A minibinder against a Rhodopirellula membrane protein

A phenylalanine in a loop of the target meets side chains from both the first and third helices of an 87-residue minibinder. The target is an integral membrane protein from Rhodopirellula, possibly just one domain of it. Every structure and outcome here is computed, with a prediction rather than an experiment deciding how each variant fares.

Target sequence: MTTRRFHFDAATLAWMLVAIAMQASLRADEPSVISVTLADRELSESSGMVFSSTDPSCIWSHNDSGDRARLFAFDAKTGEATGQWDLQGVTAVDWEDLAMLPPVNAGGPTRLVIADSGDNQKRRDHIELLVIDEMDPRKSGVVTRENVRVLRVKYPDGAQDCEAIWFDEPSQGLILLCKRFTPWVGLYHVALKDGGNEESSTDLVAELIQRLPLALATAADRDPVTGDIWVSTYWQAIKFAKADHVTLKTQMSQTPVAFDLPKLRQIEAIAVDSESNVWVTSEGSPAPLVRLNVR

Starting binder: MTEEEKEQRAQWLGLFYAQILKFIEYRADDDDDDGFSETEAEEAEKLLAAVFASMILRIENDDDDDELSEEDEDRFEELEKIVMKRI

Modelled complex:
């Protein structure tokens, strides 16, 4: 029989008081400002979302595991389905998030990167990042296989279940944030030698930047105006504010500001529009789209 | 570790504690069948406090090993099962 003597000494009590004070400063306002329904019942397990650079009134999204390789597009104000694009010859294992990339060349199209990175069982020997030119979100079609670049990424410390991705402008690389129930969750950087225009099946090794006390992160997005990083969990949207001239490591090391999420079935996608408004969606058929009141 | 490093690690643990405590409250404030009972919330809060206290003591004892003890791993697994129940 293991006897557990649990008492709080003065130092432990002091740190618990600090944690309580930090929780109070992290309180967020409710409720949401705008709520619409995404009018396509086939998007039932939305796990990623990003605003279109081609048409900022539209969002891109996709399902979690179990769907074919496709993207859905919607008008964010009305929820109207505006387009659907199949990625030909691509096997979707577990798509968890997506992000916008700048054009390869000035004047070219913006691009999308899709993180096929889910690995709850930590059994994958690599993940895949799919890079494509951004399509018209108000049309439907097929992205042919030769127009899908596949970056194979390995972690230096074994398989990881990363569920959030964003583009880091200062480093011109991709950031992956893992989902774990621990106080030391990994944040990884993937360097893009050719700006994401690498040959298909290129092998890359991610670099661990730091660990974060951010359990159960489900998605993230970078505010295109401010550079703030927004991370969602099931119950909170969490902002890491961008200060001038700081590295990502410094930005992500600060105490964030947290906002309570509305009670939805299961929130796994977050996106920031070109006016710095923050939006989430949830599992559901049809899925809800909610703009947060994050002041 | 320096005193500054100990303070930073303790602040990180405090943030984790605050986030999970909020999640337990979120789960307890659910009106549907998938919500927490008051007993489930109390159990989760007690386990969270025990894990937090254990990890703070490791910092104070200048233990810079980033690996969880076997006991803390078991506590995290048990806590995760409770807070993720029916998700």
């Amino acid at each position: 029989m293991t006897t557990r003597r649990f008492h709080f000494d003065a130092a432990t009590l002091a740190w618990m008081l600090v944690a309580i004070a930090m929780q109070a400063s992290l309180r967020a306002d409710e409720p949401s400002v705008i709520s619409v329904t995404l009018a396509d019942r086939e998007l039932s397990e939305s796990s990623g979302m990003v605003f279109s650079s081609t048409d900022p009134s539209c969002i891109w999204s996709h399902n979690d595991s179990g769907d074919r390789a496709r993207l859905f597009a919607f008008d964010a104000k009305t929820g109207e389905a505006t387009g659907q694009w199949d990625l030909q010859g691509v096997t979707a294992v577990d798509w968890e998030d997506l992000a916008m990339l700048p054009p390869v060349n000035a004047g070219g199209p913006t691009r999308l990167v899709i993180a096929d990175s889910g690995d709850n069982q930590k059994r994958r020997d690599h993940i895949e990042l799919l890079v494509i030119d951004e399509m018209d979100p108000r049309k439907s079609g097929v992205v042919t296989r030769e127009n899908v670049r596949v970056l194979r990424v390995k972690y230096p410390d074994g398989a990881q279940d990363c569920e959030a991705i964003w583009f880091d402008e200062p480093s011109q690389g991709l950031i992956l944030l893992c989902k774990r129930f621990t106080p030391w969750v990994g944040l990884y950087h993937v360097a893009l030698k050719d700006g994401g225009n690498e040959e298909s099946s290129t092998d890359l090794v991610a670099e661990l930047i730091q660990r974060l006390p951010l359990a159960l992160a489900t998605a993230a997005d970078r505010d295109p105006v401010t550079g703030d990083i927004w991370v969602s969990t099931y119950w909170q949207a969490i902002k890491f504010a961008k200060a001038d001239h700081v590295t990502l490591k410094t930005q992500m090391s600060q105490t964030p500001v947290a906002f309570d999420l509305p009670k939805l079935r299961q929130i796994e996608a977050i996106a920031v529009d070109s006016e710095s408004n923050v939006w989430v969606t949830s599992e559901g058929s049809p899925a809800p789209l909610v703009r947060l009141n994050v002041r | 570790m320096t005193e500054e490093e100990k303070e930073q690690r303790a602040q990180w643990l405090g943030l984790f504690y605050a986030q999970i405590l909020k999640f337990i409250e979120y789960r307890a404030d659910d009106d549907d069948d998938d919500g927490f009972s008051e007993t489930e919330a109390e159990e989760a809060e007690k386990l969270l406090a025990a894990v937090f206290a254990s990890m703070i003591l490791r910092i104070e004892n200048d233990d810079d090993d980033d690996e969880l003890s076997e006991e803390d791993e078991d506590r995290f697994e048990e806590l995760e099962k409770i807070v993720m129940k029916r998700i």

That phenylalanine is the target's F181. Each variant is built on the working design, the best so far, and compared with it. Swaps are always in the binder.

The first variant swaps L to F at position 15 and F to Y at 23 in helix 1, plus E to D at 71 and E to V at 80 in helix 3. It is predicted to bind far worse. Binder F15 settles against target T255, P256 and A258, but Y23 keeps only W235 of its old partners. The shorter D71 loses a salt bridge to target R4, and V80 leaves F181 for L216. The pose shifts, and no single swap can be blamed.

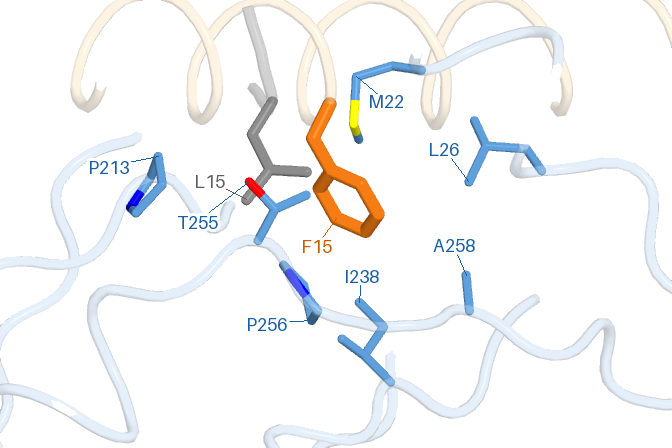
L to F at binder position 15 near target P213, T255, P256 and A258, with the old side chain gray, the new one orange and target residues blue. Here and below, any dashes link polar atoms that lie close in one sampled model; some don't hold up in repeat predictions, and the text doesn't count them.

Next comes Q to H at position 8, in helix 1. The swap is predicted to be tolerated, leaving affinity about the same. Neither side chain holds a steady target contact, which may explain the indifference. The starting binder remains the working design.

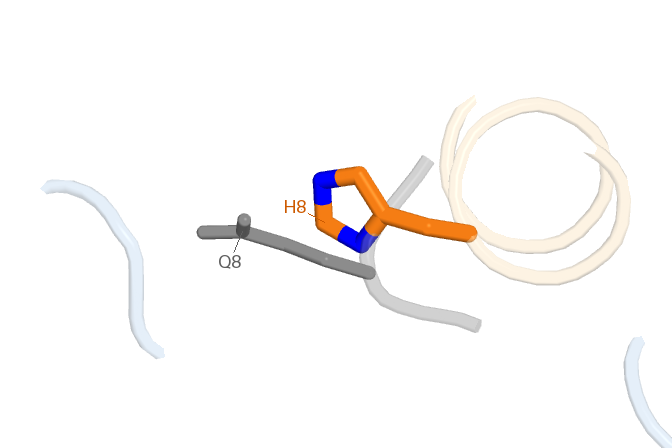
Q to H at binder position 8, with no target residue close enough to draw.

With A to P at position 50, in helix 2, predicted affinity decreases. The alanine rests against target F6, while the proline has no steady partner. Proline lacks a backbone NH and may distort the helix.

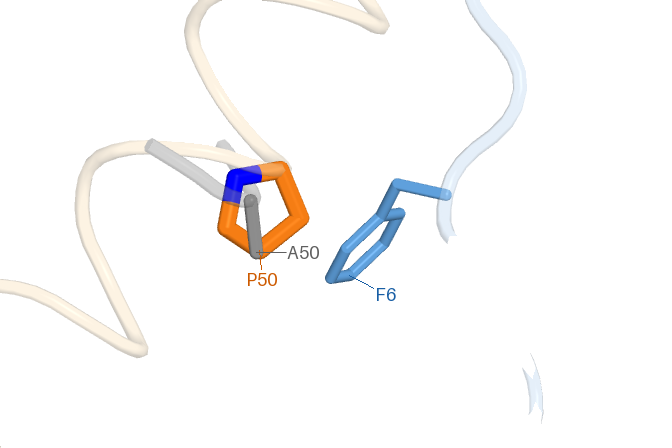
A to P at binder position 50, with target F6.

Another variant changes helix 1, with E to V at position 7, Q to H at 11, L to N at 15 and F to N at 23. It is computed to be strongly unfavorable. Positions 7 and 11 both leave target W15 as the pose moves. Binder N15 gives up target M22, L26, P213 and P256, and N23 retains only W235. Small polar amides probably cover these greasy surfaces poorly, though neither is tested alone.

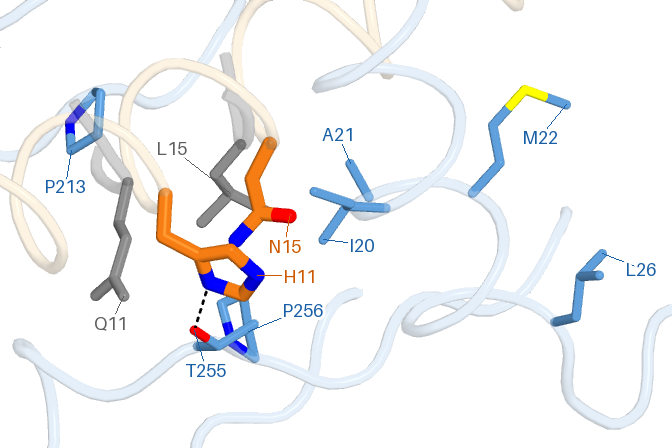
Q to H at binder position 11 and L to N at 15, near target M22, L26, T255 and P256.

Swapping R to T at position 9, Q to L at 19, K to T at 22 and D to W at 30 is predicted to be damaging. In helix 1, L19 touches target L214 but loses the backbone hydrogen bond to W235, and T22 cannot keep lysine's salt bridge to target D260. T9 has no steady contact, and W30, in a loop, leans on target K263. The lost polar links may outweigh the new packing.

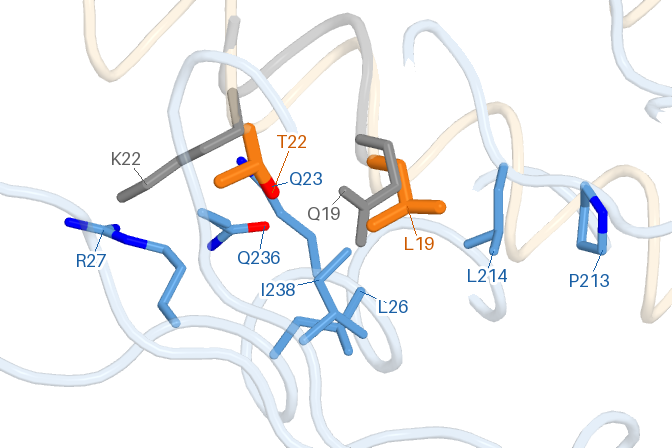
Q to L at binder position 19 and K to T at 22, near target Q23, R27, L214 and Q236.

A variant with only F to Q at position 76, in helix 3, is expected to be a much weaker binder. The phenylalanine lies against target F181 and P183, whereas glutamine reaches only T182, and the pose shifts. This suggests that the two target rings need a large nonpolar partner.

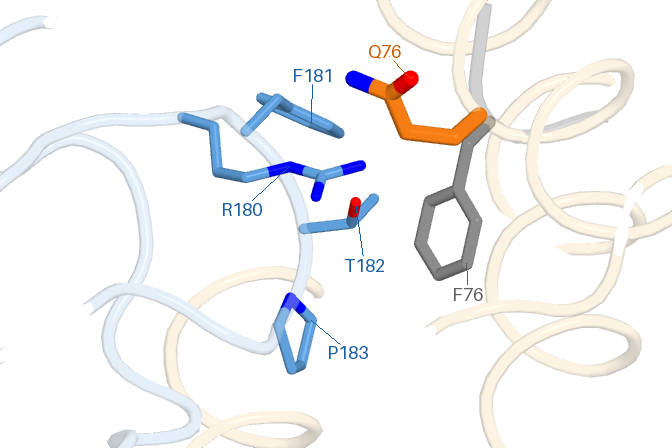
F to Q at binder position 76, with target F181, T182 and P183.

The next variant combines W to L at position 12, F to E at 16, A to R at 49 and M to Q at 55. Predicted affinity decreases sharply. In a shifted pose, binder L12 loses target R211, and R49 finds no steady partner. E16 hydrogen-bonds to the target backbone at L214 and A215, and Q55 to W184. Those bonds may not repay the cost of stripping water from polar groups and removing two aromatic rings.

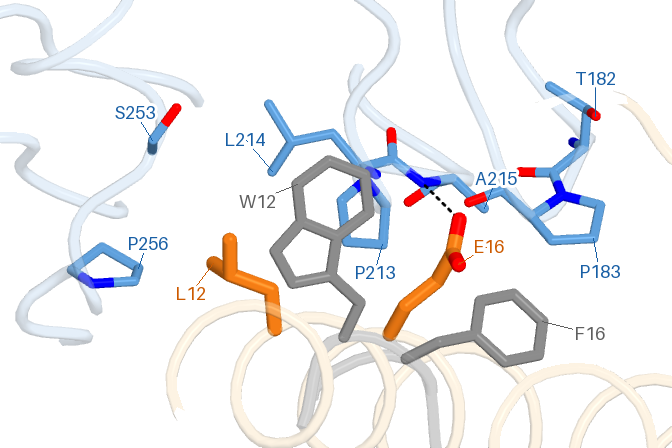
F to E at binder position 16 and W to L at 12, near target P183, P213, L214 and A215.

E to L at position 25, in helix 1, is predicted to be highly damaging. The glutamate only grazes target Q23 and the leucine has no steady contact, yet the binder repositions. The local contacts do not explain so large an effect.

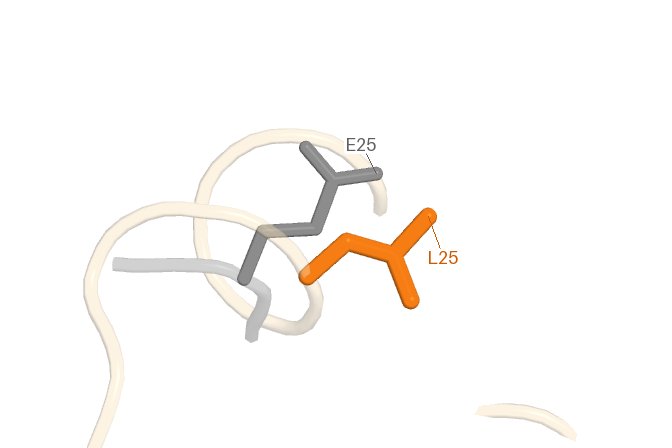
E to L at binder position 25, with the old binder laid onto the new pose and no target residue close enough to draw.

Then come R to W at position 9, Y to L at 26, E to F at 60 and E to Q at 80. The combination is computed to be very unfavorable. Beforehand, binder Y26 lies against target W235 and K263, and E80 against F181. The variant's placement is too uncertain to read new contacts from it.

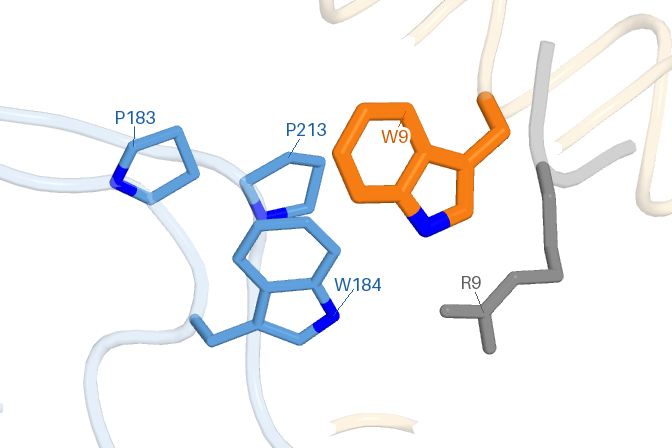
R to W at binder position 9, with target P183, W184 and P213.

With G to F at position 14, in helix 1, the design is predicted to bind worse. Glycine just brushes target A19, while the new ring meets target M16. The pose shifts and binder F23 leaves target L216 and Y234, so the added bulk may push the helix out of place.

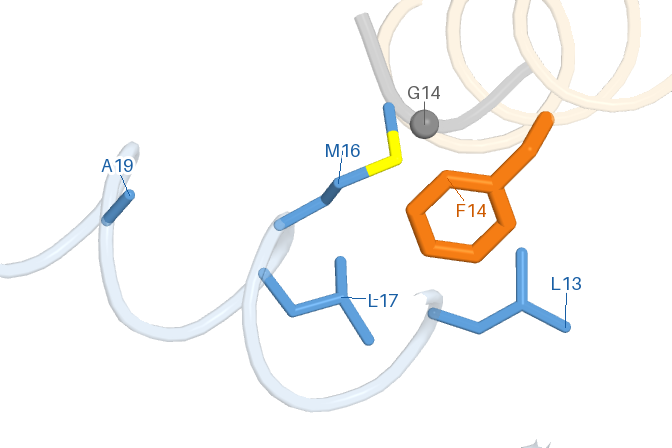
G to F at binder position 14, with target L13, M16, L17 and A19.

The following variant has E to I at position 7, Q to M at 19, A to V at 49 and F to Q at 52. It is expected to be a far weaker binder. M19 adds packing against target L214, A215 and I238, but I7 and Q52 largely give up target W15, and V49 has no steady partner. Losing the helix 2 ring at 52 is one possible cause.

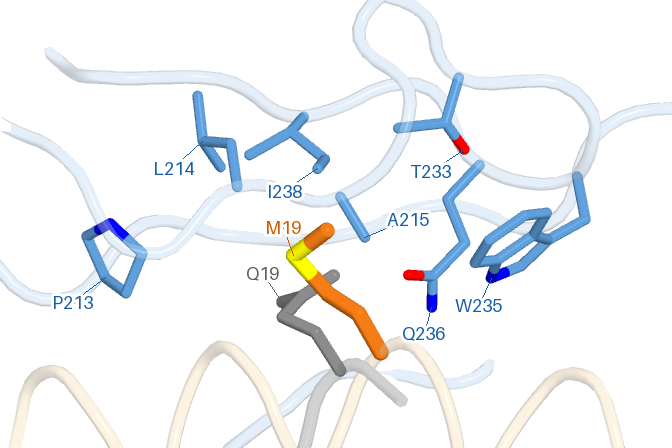
Q to M at binder position 19, with target L214, A215, W235 and I238.

F to Y at position 16, in helix 1, is predicted to be advantageous. The ring stays against target P183 and A215, trades T182 for P213, and gains a hydrogen bond to the backbone of F181. Tyrosine's hydroxyl apparently adds a polar anchor without sacrificing aromatic packing. This becomes the working design.

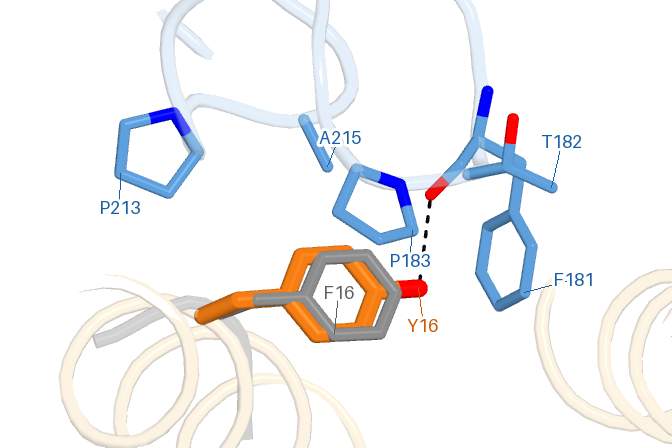
F to Y at binder position 16, with target F181, P183, P213 and A215.

On that background, R to K at position 9, Y to N at 16, F to Y at 52 and E to D at 80 are together predicted to bind much worse. Binder N16 bonds to the backbone of target P213 but abandons F181 and P183. K9 leaves target W184, D80 scarcely reaches F181, and Y52 moves to target L17 and P183 as the pose shifts. As with glutamate at 16, a hydrogen bond may be no substitute for the ring.

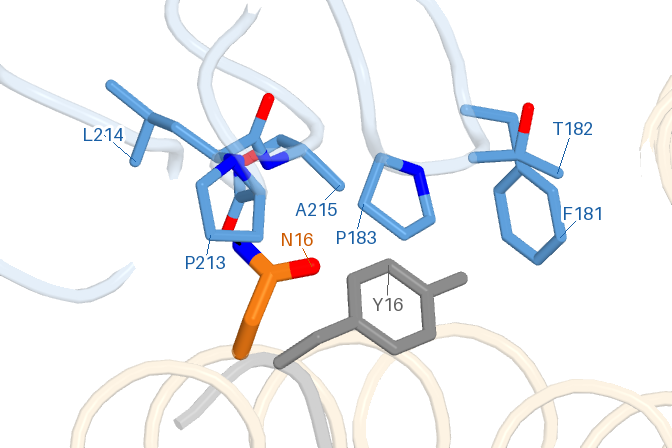
Y to N at binder position 16, with target F181, P183, P213 and L214.

Another variant swaps Q to H at position 8, L to F at 15, Q to S at 19 and I to V at 20. Predicted affinity increases, and it becomes the working design. Binder H8 now hydrogen-bonds to the backbone of target S253, and F15 spreads across target I238, T255, P256 and A258. S19 hydrogen-bonds to both W235 and Q236, while V20 stays on F181. The credit belongs to the set: H8 was neutral alone and F15 appeared in a losing combination, so context seems to matter.

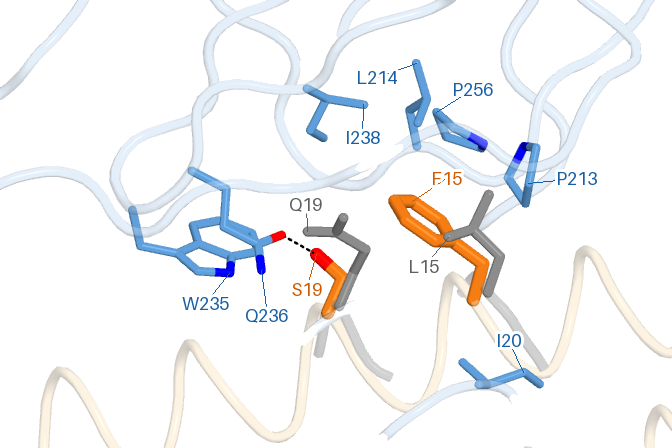
L to F at binder position 15 and Q to S at 19, near target W235, Q236, I238 and P256.

This is the best design overall, with a confidently modelled interface and better predicted binding than the start.

Final binder: MTEEEKEHRAQWLGFYYASVLKFIEYRADDDDDDGFSETEAEEAEKLLAAVFASMILRIENDDDDDELSEEDEDRFEELEKIVMKRI

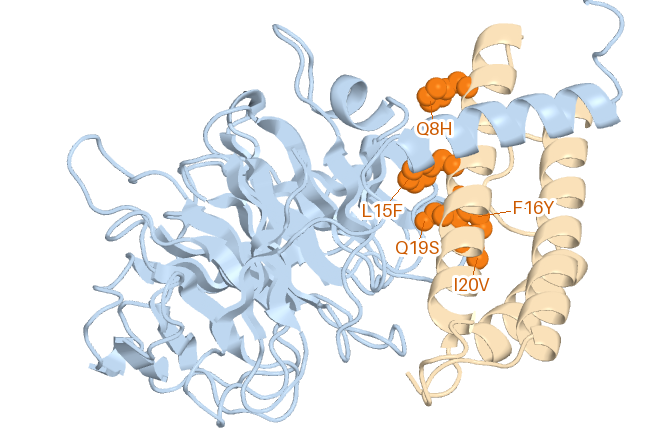
The final complex, with the target pale blue, the binder pale orange and side chains that differ from the start as orange spheres.

For this target, the predictions favor aromatic side chains against its nonpolar loops. The clearest cases are tyrosine at binder position 16, which packs among prolines while bonding to the F181 backbone, and phenylalanine at 76, against F181 and P183. Binder V20, L79 and V83 add nonpolar cover around F181.

With less direct evidence, they favor binder W12 near target W184 and P213, a large hydrophobe at 15 near P256, and rings at 23 and 26 against W235. They also favor a polar residue at 19 beside target Q236 and lysine at 22 opposite D260. They argue against trading interface rings for nonaromatic polar side chains, and against proline at 50, a bulky ring at 14 or leucine at 25.